# Designing a nanobody against a GAD-like domain protein

The target is a GAD-like domain protein from Pseudomonas, and the binder is a nanobody. Residues are numbered sequentially along each chain as shown.

Target sequence: MRDEYLELFIDNMGEATSRREVPASSIDKYRGVLPDRLLAYWQQEGWAGYAGGRFWTVDPDEYTPLLREWIKRSELADIDDYHVIGRTGFGTFYLWGQRYHRKVTVSCADNWVLAMKGEVHTPNPDPDRSLGVFFAMAEPDDFDFEDIEENYLFERAVQRLGPLSESEMYGFVPALSAGGQARIENLQKLDVNVHLMILHQLSHG

Starting nanobody sequence: EVQLVESGGGVVQPGGSLRLSCVASRIIVIGAPKAWYRQTPGNQRDWLATIYSNGIAYYADSVKGRFTVSRDNAKNTVYLQMNSLRPEDTALYYCRDRSTKYWGQGTLVTVSS

Predicted structure:
């Protein structure tokens, strides 16, 4: 049974367009690490793509080791142990701290890390509610990427390059940090893990 | 909530200089690209410059060579140094932190004799 937060998420984002069943071993691994509400969503919905591939819930094991390389460059590495819980089609990642239960966002494409200064080292009194609110407030545009002229790229990327599978992302070539511009003609449909390794190498982070 | 505050605008004669500042509050940020835009009444915002975490900066052709973007990570501040100002540079100037997708209120620059 979907809770009120997940119902709002589905109202805003639509039904999953791609799903993978979450193994019981993954649920067991993250019990006591990630909010129970997230684990319930994994059991109910799987690891899935939403809004045409704008947002994906993911297996943390696939991304956490590499995404922690971006975290290491900040004081956040001394605050919490972060696990990847979601990603966009453009290489923005959402991480959840197991100690304080606060969200951190990483854009690998733009090479930044974001956390709320007043929250990140303060225990979350209700991790399940906070996780639920993240989903309930989600809208498709939150997971889009703006070009240099502030126009959203996702719809144009799908039209030009085709839809994403769970292993794909839209990435800029050349990378933004290496001199590329955020323009539709510079996007390619890429293997997410291969492209993240390239972005990591460019950031040394 | 995150707030972006631009400052440093004012009235200056053609050929003059101004330095704008933009500070973001309530976030821990590493490397978020910072950008400057300007807007005249009745027109869309024009992108001017973006600076990435590695210090690489890009400029619109209209300001290249006259404007310089820089950042002070310790103060969570981005700057726009504007030199050789022209009357067509008169505008409301905005900063943007691309990690938050929010806009500030802007700071007015007027270039007139």
């Amino acid at each position: 049974m979907r809770d009120e937060y997940l119902e709002l998420f589905i109202d805003n984002m639509g039904e999953a367009t791609s799903r993978r069943e979450v193994p019981a071993s993954s649920i067991d691994k993250y019990r006591g690490v990630l909010p129970d509400r997230l684990l319930a969503y994994w059991q109910q919905e799987g690891w899935a793509g939403y809004a045409g591939g704008r947002f994906w819930t993911v297996d943390p094991d696939e991304y956490t080791p590499l995404l922690r390389e971006w975290i290491k460059r900040s004081e956040l590495a001394d605050i919490d142990d972060y696990h990847v819980i979601g990603r966009t089609g453009f290489g923005t990642f959402y991480l959840w701290g197991q100690r304080y239960h606060r969200k951190v966002t990483v854009s690998c494409a733009d090479n930044w890390v974001l956390a709320m200064k007043g929250e990140v080292h303060t225990p979350n009194p209700d991790p399940d509610r906070s996780l639920g609110v993240f989903f309930a407030m989600a809208e498709p545009d939150d997971f889009d990427f703006e070009d240099i002229e502030e126009n959203y790229l996702f719809e144009r990327a799908v039209q030009r390059l085709g839809p994403l599978s769970e292993s794909e992302m839209y990435g800029f070539v050349p990378a933004l940090s290496a001199g590329g511009q955020a323009r539709i003609e510079n996007l390619q449909k890429l293997d997410v893990n291969v492209h993240l390794m390239i972005l990591h190498q460019l950031s040394h982070g | 909530e995150v707030q972006l505050v631009e400052s440093g605008g004012g009235v200056v004669q053609p050929g003059g200089s101004l330095r704008l500042s933009c500070v973001a509050s309530r976030i821990i940020v590493i490397g978020a690209p910072k950008a400057w835009y300007r807007q005249t009444p009745g027109n869309q915002r024009d992108w001017l410059a973006t600076i990435y975490s590695n210090g690489i900066a890009y400029y619109a052709d209209s300001v290249k060579g006259r404007f310089t973007v820089s950042r002070d990570n310790a103060k969570n501040t981005v700057y726009l140094q504007m030199n050789s100002l022209r009357p067509e540079d008169t505008a409301l100037y905005y900063c943007r932190d691309r990690s938050t997708k929010y806009w500030g209120q802007g700071t007015l620059v007027t270039v007139s004799s």

Every structure and every change in binding described here was computed by a model; none was measured in an experiment.

## CDR3 and the target's acidic loop

The first mutant carried R96I, in CDR3. The substitution was predicted to disfavor complex formation, so the parent sequence stayed as it was. In the parent, Arg96 formed salt bridges with the target's Glu146 and Glu150. Isoleucine has no charge and cannot replace them, which probably explains the loss. The model gave no trustworthy placement for the new side chain.

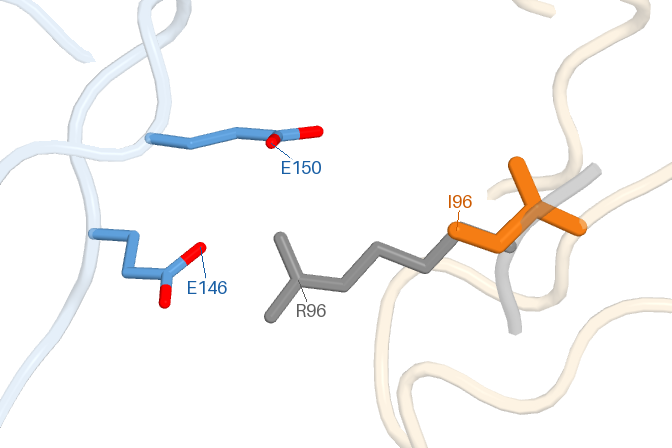
Close-up of R96I, with the old side chain gray, the new one orange and the target's Glu146 and Glu150 blue. Only one of the repeated predictions is pictured each time, with dashes for its possible hydrogen bonds; the text follows the consensus of the predictions, so the two can differ.

## CDR1 along target residues 113 to 118

The next mutant carried I27D, in CDR1. The predicted annotation was affinity-neutral, and the parent sequence was kept. Ile27 had packed against the target's Leu114; Asp27 packed against Lys117 instead. The attraction between opposite charges may have offset the lost nonpolar contact. Elsewhere, Ile30 gained packing on Val113, while Val2, Arg26 and Ile28 each lost a contact.

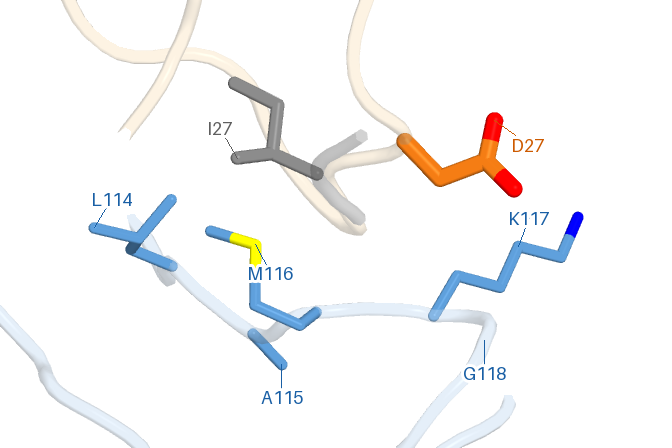
Close-up of I27D, with the target's Leu114, Ala115, Met116, Lys117 and Gly118.

I27D was then combined with S53T, a CDR2 substitution. Under the pair, predicted affinity held steady, and the parent sequence again stood. Asp27 now made only slight contact with the target's Ala115, Met116 and Lys117. Residue 53 grazed Asn111 both as serine and as threonine. Ile28 lost its backbone hydrogen bond to Ala115, while Val29 gained packing on Leu76. The contacts show gains and losses but do not explain why they should balance.

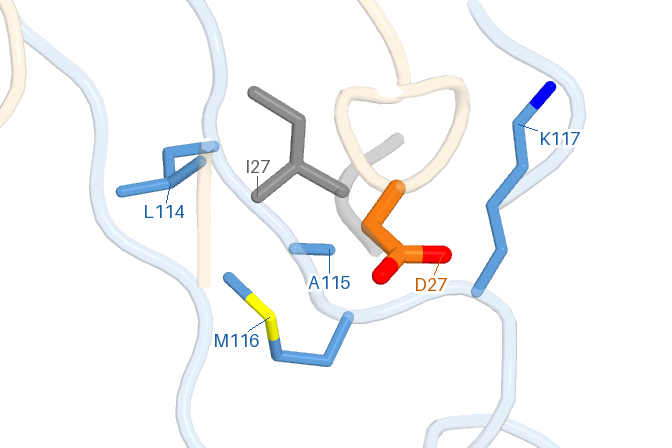
Close-up of I27D in the mutant that also carried S53T, with the target's Leu114, Ala115, Met116 and Lys117.

Two CDR1 substitutions came next, I27L and I30V. Together they were predicted to leave complex formation unaffected, so neither was carried forward. Leu27 packed on the target's Leu114 just as Ile27 had. Val30 kept the backbone hydrogen bond to Val113 but lost the packing on Ser74. Both changes swapped one nonpolar side chain for another, which fits the small effect. Arg98 also gained a salt bridge with Asp110.

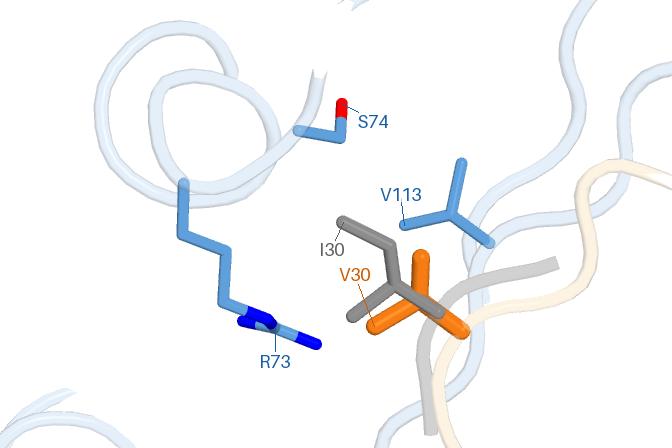
Close-up of I30V in the mutant that also carried I27L, with the target's Arg73, Ser74 and Val113.

## CDR3 beside Trp112

S99N changed a CDR3 residue that packed on the target's Trp112. Its predicted annotation was affinity-reducing, and the parent sequence was retained. Asparagine is bulkier than serine and still polar, which may suit the aromatic surface of Trp112 poorly. The model did not place Asn99 with confidence, so its new contacts cannot be read.

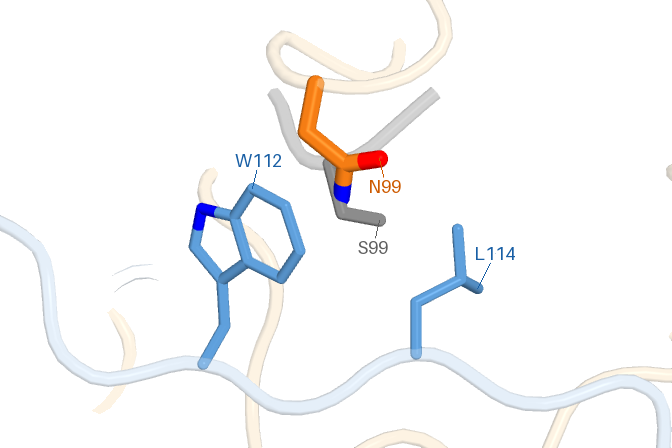
Close-up of S99N, with the target's Trp112 and Leu114.

The same position was then changed by S99V. Under this substitution, affinity for the target was predicted to hold steady, and the parent sequence did not change. Val99 kept the packing on Trp112, as might be expected of a compact nonpolar side chain beside an aromatic ring. Around it, Ser53 gained a hydrogen bond to the backbone of Asn111 and Arg98 a salt bridge with Glu146, while Ala32 lost its packing on Trp112 and Tyr52 its packing on Leu176.

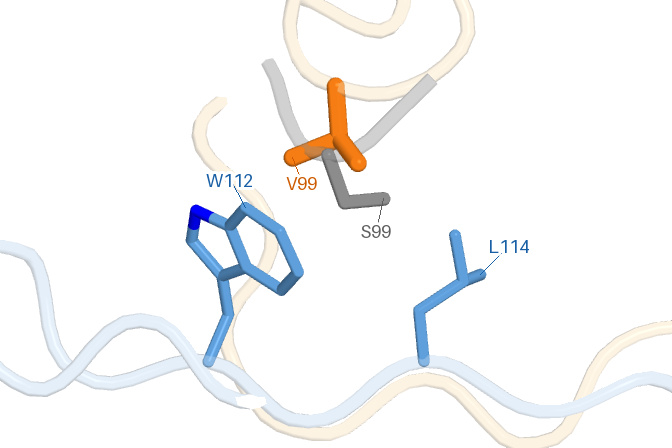
Close-up of S99V, with the target's Trp112 and Leu114.

The next mutant joined I28H in CDR1 to R98M in CDR3. The pair was predicted to disfavor complex formation and was dropped. Ile28 had packed on the target's Glu75 and Lys117 and formed a backbone hydrogen bond with Ala115; the side chain of Arg98 had bonded to the backbone of Glu146. Neither replacement was placed reliably, and the loss cannot be assigned to one of them.

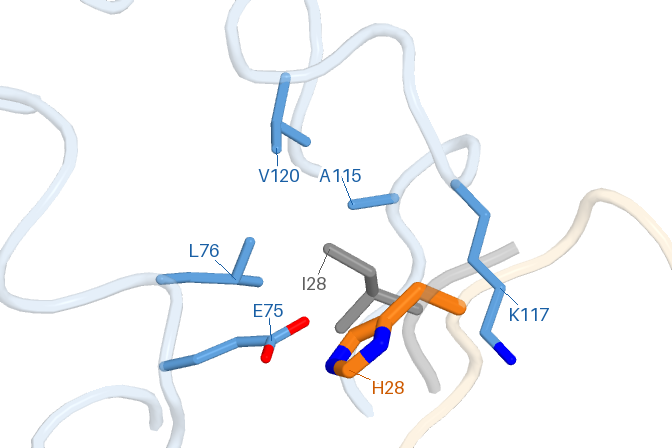
Close-up of I28H in the mutant that also carried R98M, with the target's Glu75, Leu76, Ala115, Lys117 and Val120.

R98S was then tested alone. Its predicted annotation was affinity-enhancing, and it became part of the parent sequence. Ser98 only grazed Glu146 and Glu150, giving up the arginine's hydrogen bond. Meanwhile Ala35 gained packing on Glu150, Trp47 gained packing on Glu149, and Thr50 gained a hydrogen bond to the backbone of Ile148. The smaller side chain may have let these neighbors settle closer, although contacts from Ile30, Tyr52 and Asn54 were lost.

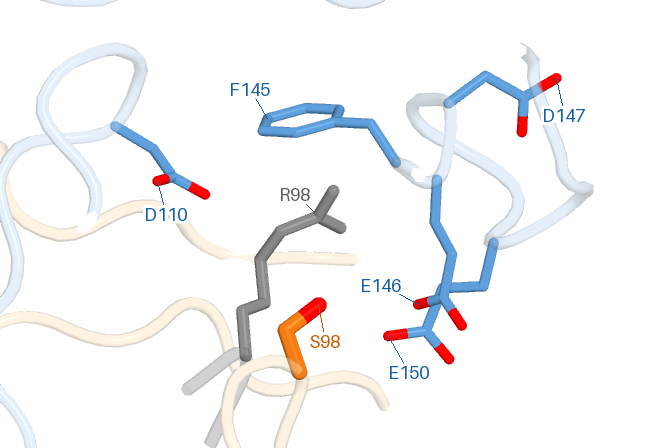
Close-up of R98S, with the target's Asp110, Phe145, Glu146, Asp147 and Glu150.

## The CDR1 tip and its neighbors

G31K placed a long, charged side chain in CDR1, where Gly31 had only grazed the target's Trp112. Under this substitution, predicted affinity went down by a large margin, and the parent sequence was kept. Glycine has no side chain, so lysine's bulk may not have fitted there. No dependable pose was available to test that idea.

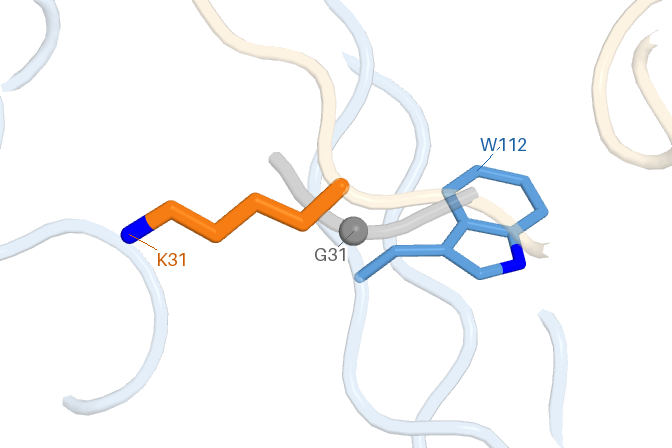
Close-up of G31K, with the target's Trp112.

Three substitutions followed together: I28Y and V29I in CDR1, and S99A in CDR3. As a set they were predicted to favor complex formation, and all three were carried forward. Tyr28 kept the backbone hydrogen bond to Ala115 but not the packing on Glu75 and Lys117. Ile29 packed on Leu76 and Val113, where Val29 had made only slight contact with Val113 and Leu114. Ala99 still packed on Trp112, and Lys101 gained packing on Tyr152. The larger nonpolar side chain at position 29 may have helped, but the gain belongs to the set.

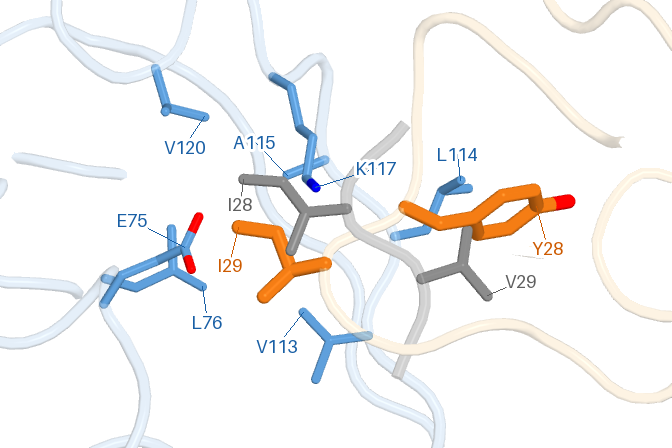
Close-up of I28Y and V29I in the mutant that also carried S99A, with the target's Glu75, Leu76, Val113, Leu114, Ala115, Lys117 and Val120.

G31D returned to the CDR1 glycine near Trp112. Its predicted annotation was strongly affinity-reducing, and the parent sequence was unchanged. Aspartate is shorter than lysine and carries the opposite charge, so the trouble they shared may be having any sizeable side chain here. Again, the model offered no reliable pose.

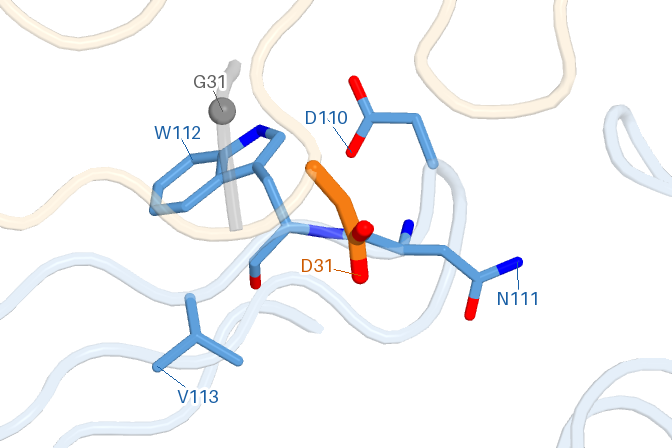
Close-up of G31D, laid onto the earlier design's pose, with the target's Asp110, Asn111, Trp112 and Val113.

## CDR2 beside target residues 176 to 182

The next mutant combined I56Q and Y58Q in CDR2 with T100Y in CDR3. Under the three together, predicted affinity went down sharply, and none was kept. Tyr58 had packed on the target's Ile148 and Gln181, with a side-chain hydrogen bond to the backbone of Gly180. Thr100 had packed on Leu114, while Ile56 had only grazed Gly179. Losing the aromatic ring at position 58 is a plausible contributor, but the substitutions were not separated and the pose was unreliable.

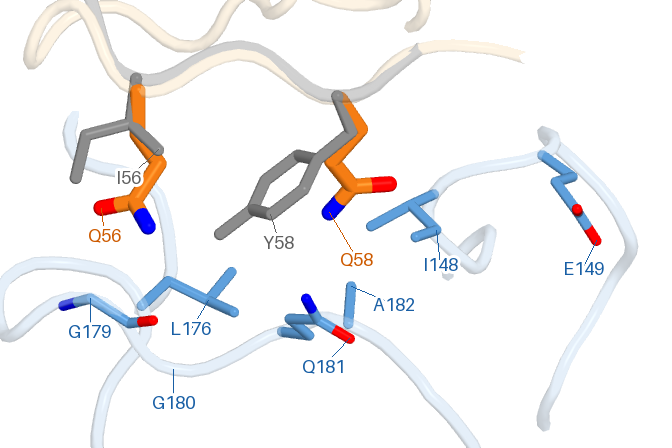
Close-up of Y58Q and I56Q in the mutant that also carried T100Y, laid onto the earlier design's pose, with the target's Ile148, Glu149, Leu176, Gly179, Gly180, Gln181 and Ala182.

## CDR1 and CDR2 around Trp112

P33F changed a CDR1 proline that packed on the target's Trp112. It was predicted to disfavor complex formation strongly, and Pro33 was retained. Phenylalanine is also nonpolar but considerably larger, so lack of room is a reasonable guess. Without a confident placement, it remains a guess.

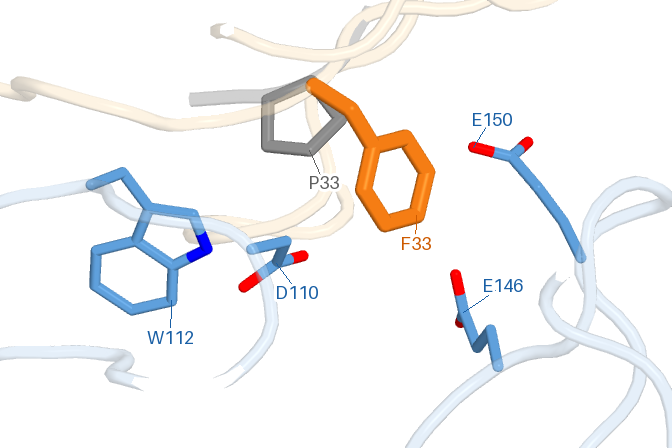
Close-up of P33F, laid onto the earlier design's pose, with the target's Asp110, Trp112, Glu146 and Glu150.

The next mutant paired I30T in CDR1 with S53N in CDR2. The predicted annotation was affinity-enhancing, and both substitutions entered the parent sequence. Ile30 had packed on Trp112 and Val113. Thr30 gave up that packing but kept the backbone hydrogen bond to Val113 and added one from its side chain to the same residue's backbone. Residue 53 moved its side-chain hydrogen bond from the backbone of Asp110 to that of Asn111. The added polar contact at position 30 may have helped, though the two effects cannot be separated.

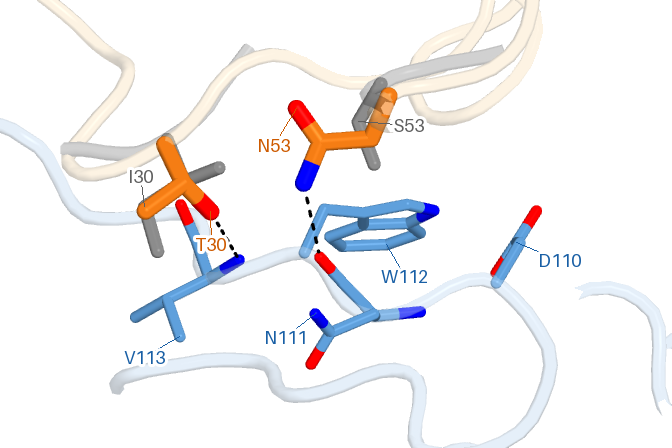
Close-up of I30T and S53N, with the target's Asp110, Asn111, Trp112 and Val113.

I29T and A32G in CDR1 were then combined with N53S in CDR2. Under this set, predicted affinity went down by a large margin, and the parent sequence was kept. Ile29 had packed on Glu75, Leu76, Val113, Ala115 and Lys117; Thr29 packed only on Val113, with a side-chain hydrogen bond to its backbone. Ala32 had packed on Trp112, which Gly32 merely grazed. Ser53 still bonded to the backbone of Asp110 and Asn111. The lost nonpolar contact at positions 29 and 32 is the likelier cause, but the shares are unknown.

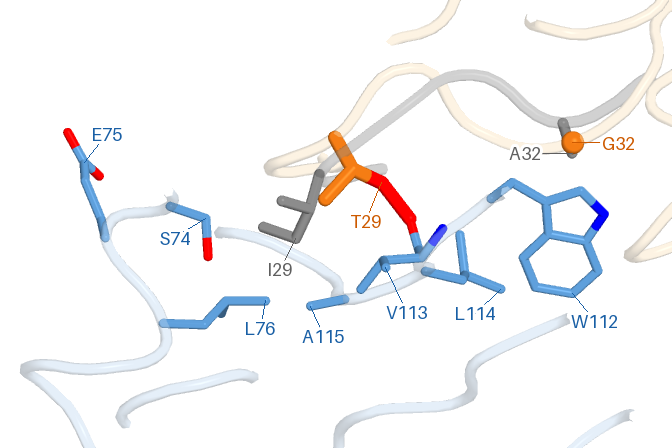
Close-up of I29T and A32G in the mutant that also carried N53S, with the target's Ser74, Glu75, Leu76, Trp112, Val113, Leu114 and Ala115.

## The resulting complex

The best design overall was the mutant that added I30T and S53N. Relative to the starting sequence it carried I28Y, V29I, I30T, S53N, R98S and S99A, and its predicted affinity was far better.

Final nanobody sequence: EVQLVESGGGVVQPGGSLRLSCVASRIYITGAPKAWYRQTPGNQRDWLATIYNNGIAYYADSVKGRFTVSRDNAKNTVYLQMNSLRPEDTALYYCRDSATKYWGQGTLVTVSS

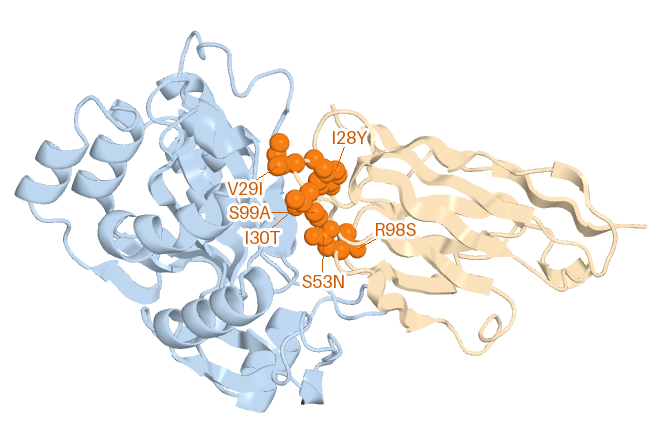
The whole final complex, with the target pale blue, the binder pale orange and the side chains that differ from the start shown as orange spheres.

## What this target wants from a binder

The predictions favor a CDR1 that lies along target residues 113 to 117. Position 29 appears to want a branched nonpolar side chain such as isoleucine, and position 30 accepted threonine, though both gains came in combinations. Position 27 was tolerant: leucine and aspartate both appeared in neutral mutants.

Around Trp112, they favor compact residues: glycine at 31, proline at 33, and alanine or valine at 99. Lysine or aspartate at 31, phenylalanine at 33 and asparagine at 99 are best avoided. Alanine at 32 looks worth keeping, though its loss was tested only alongside others.

Facing Glu146 and Glu150, arginine at 96 is favored for its charge, while serine suited position 98 better than arginine. In CDR2, tyrosine at 58 is a sensible residue to hold, with the caution that it was never changed alone. Position 53 worked with small polar residues, and asparagine there was part of a predicted improvement.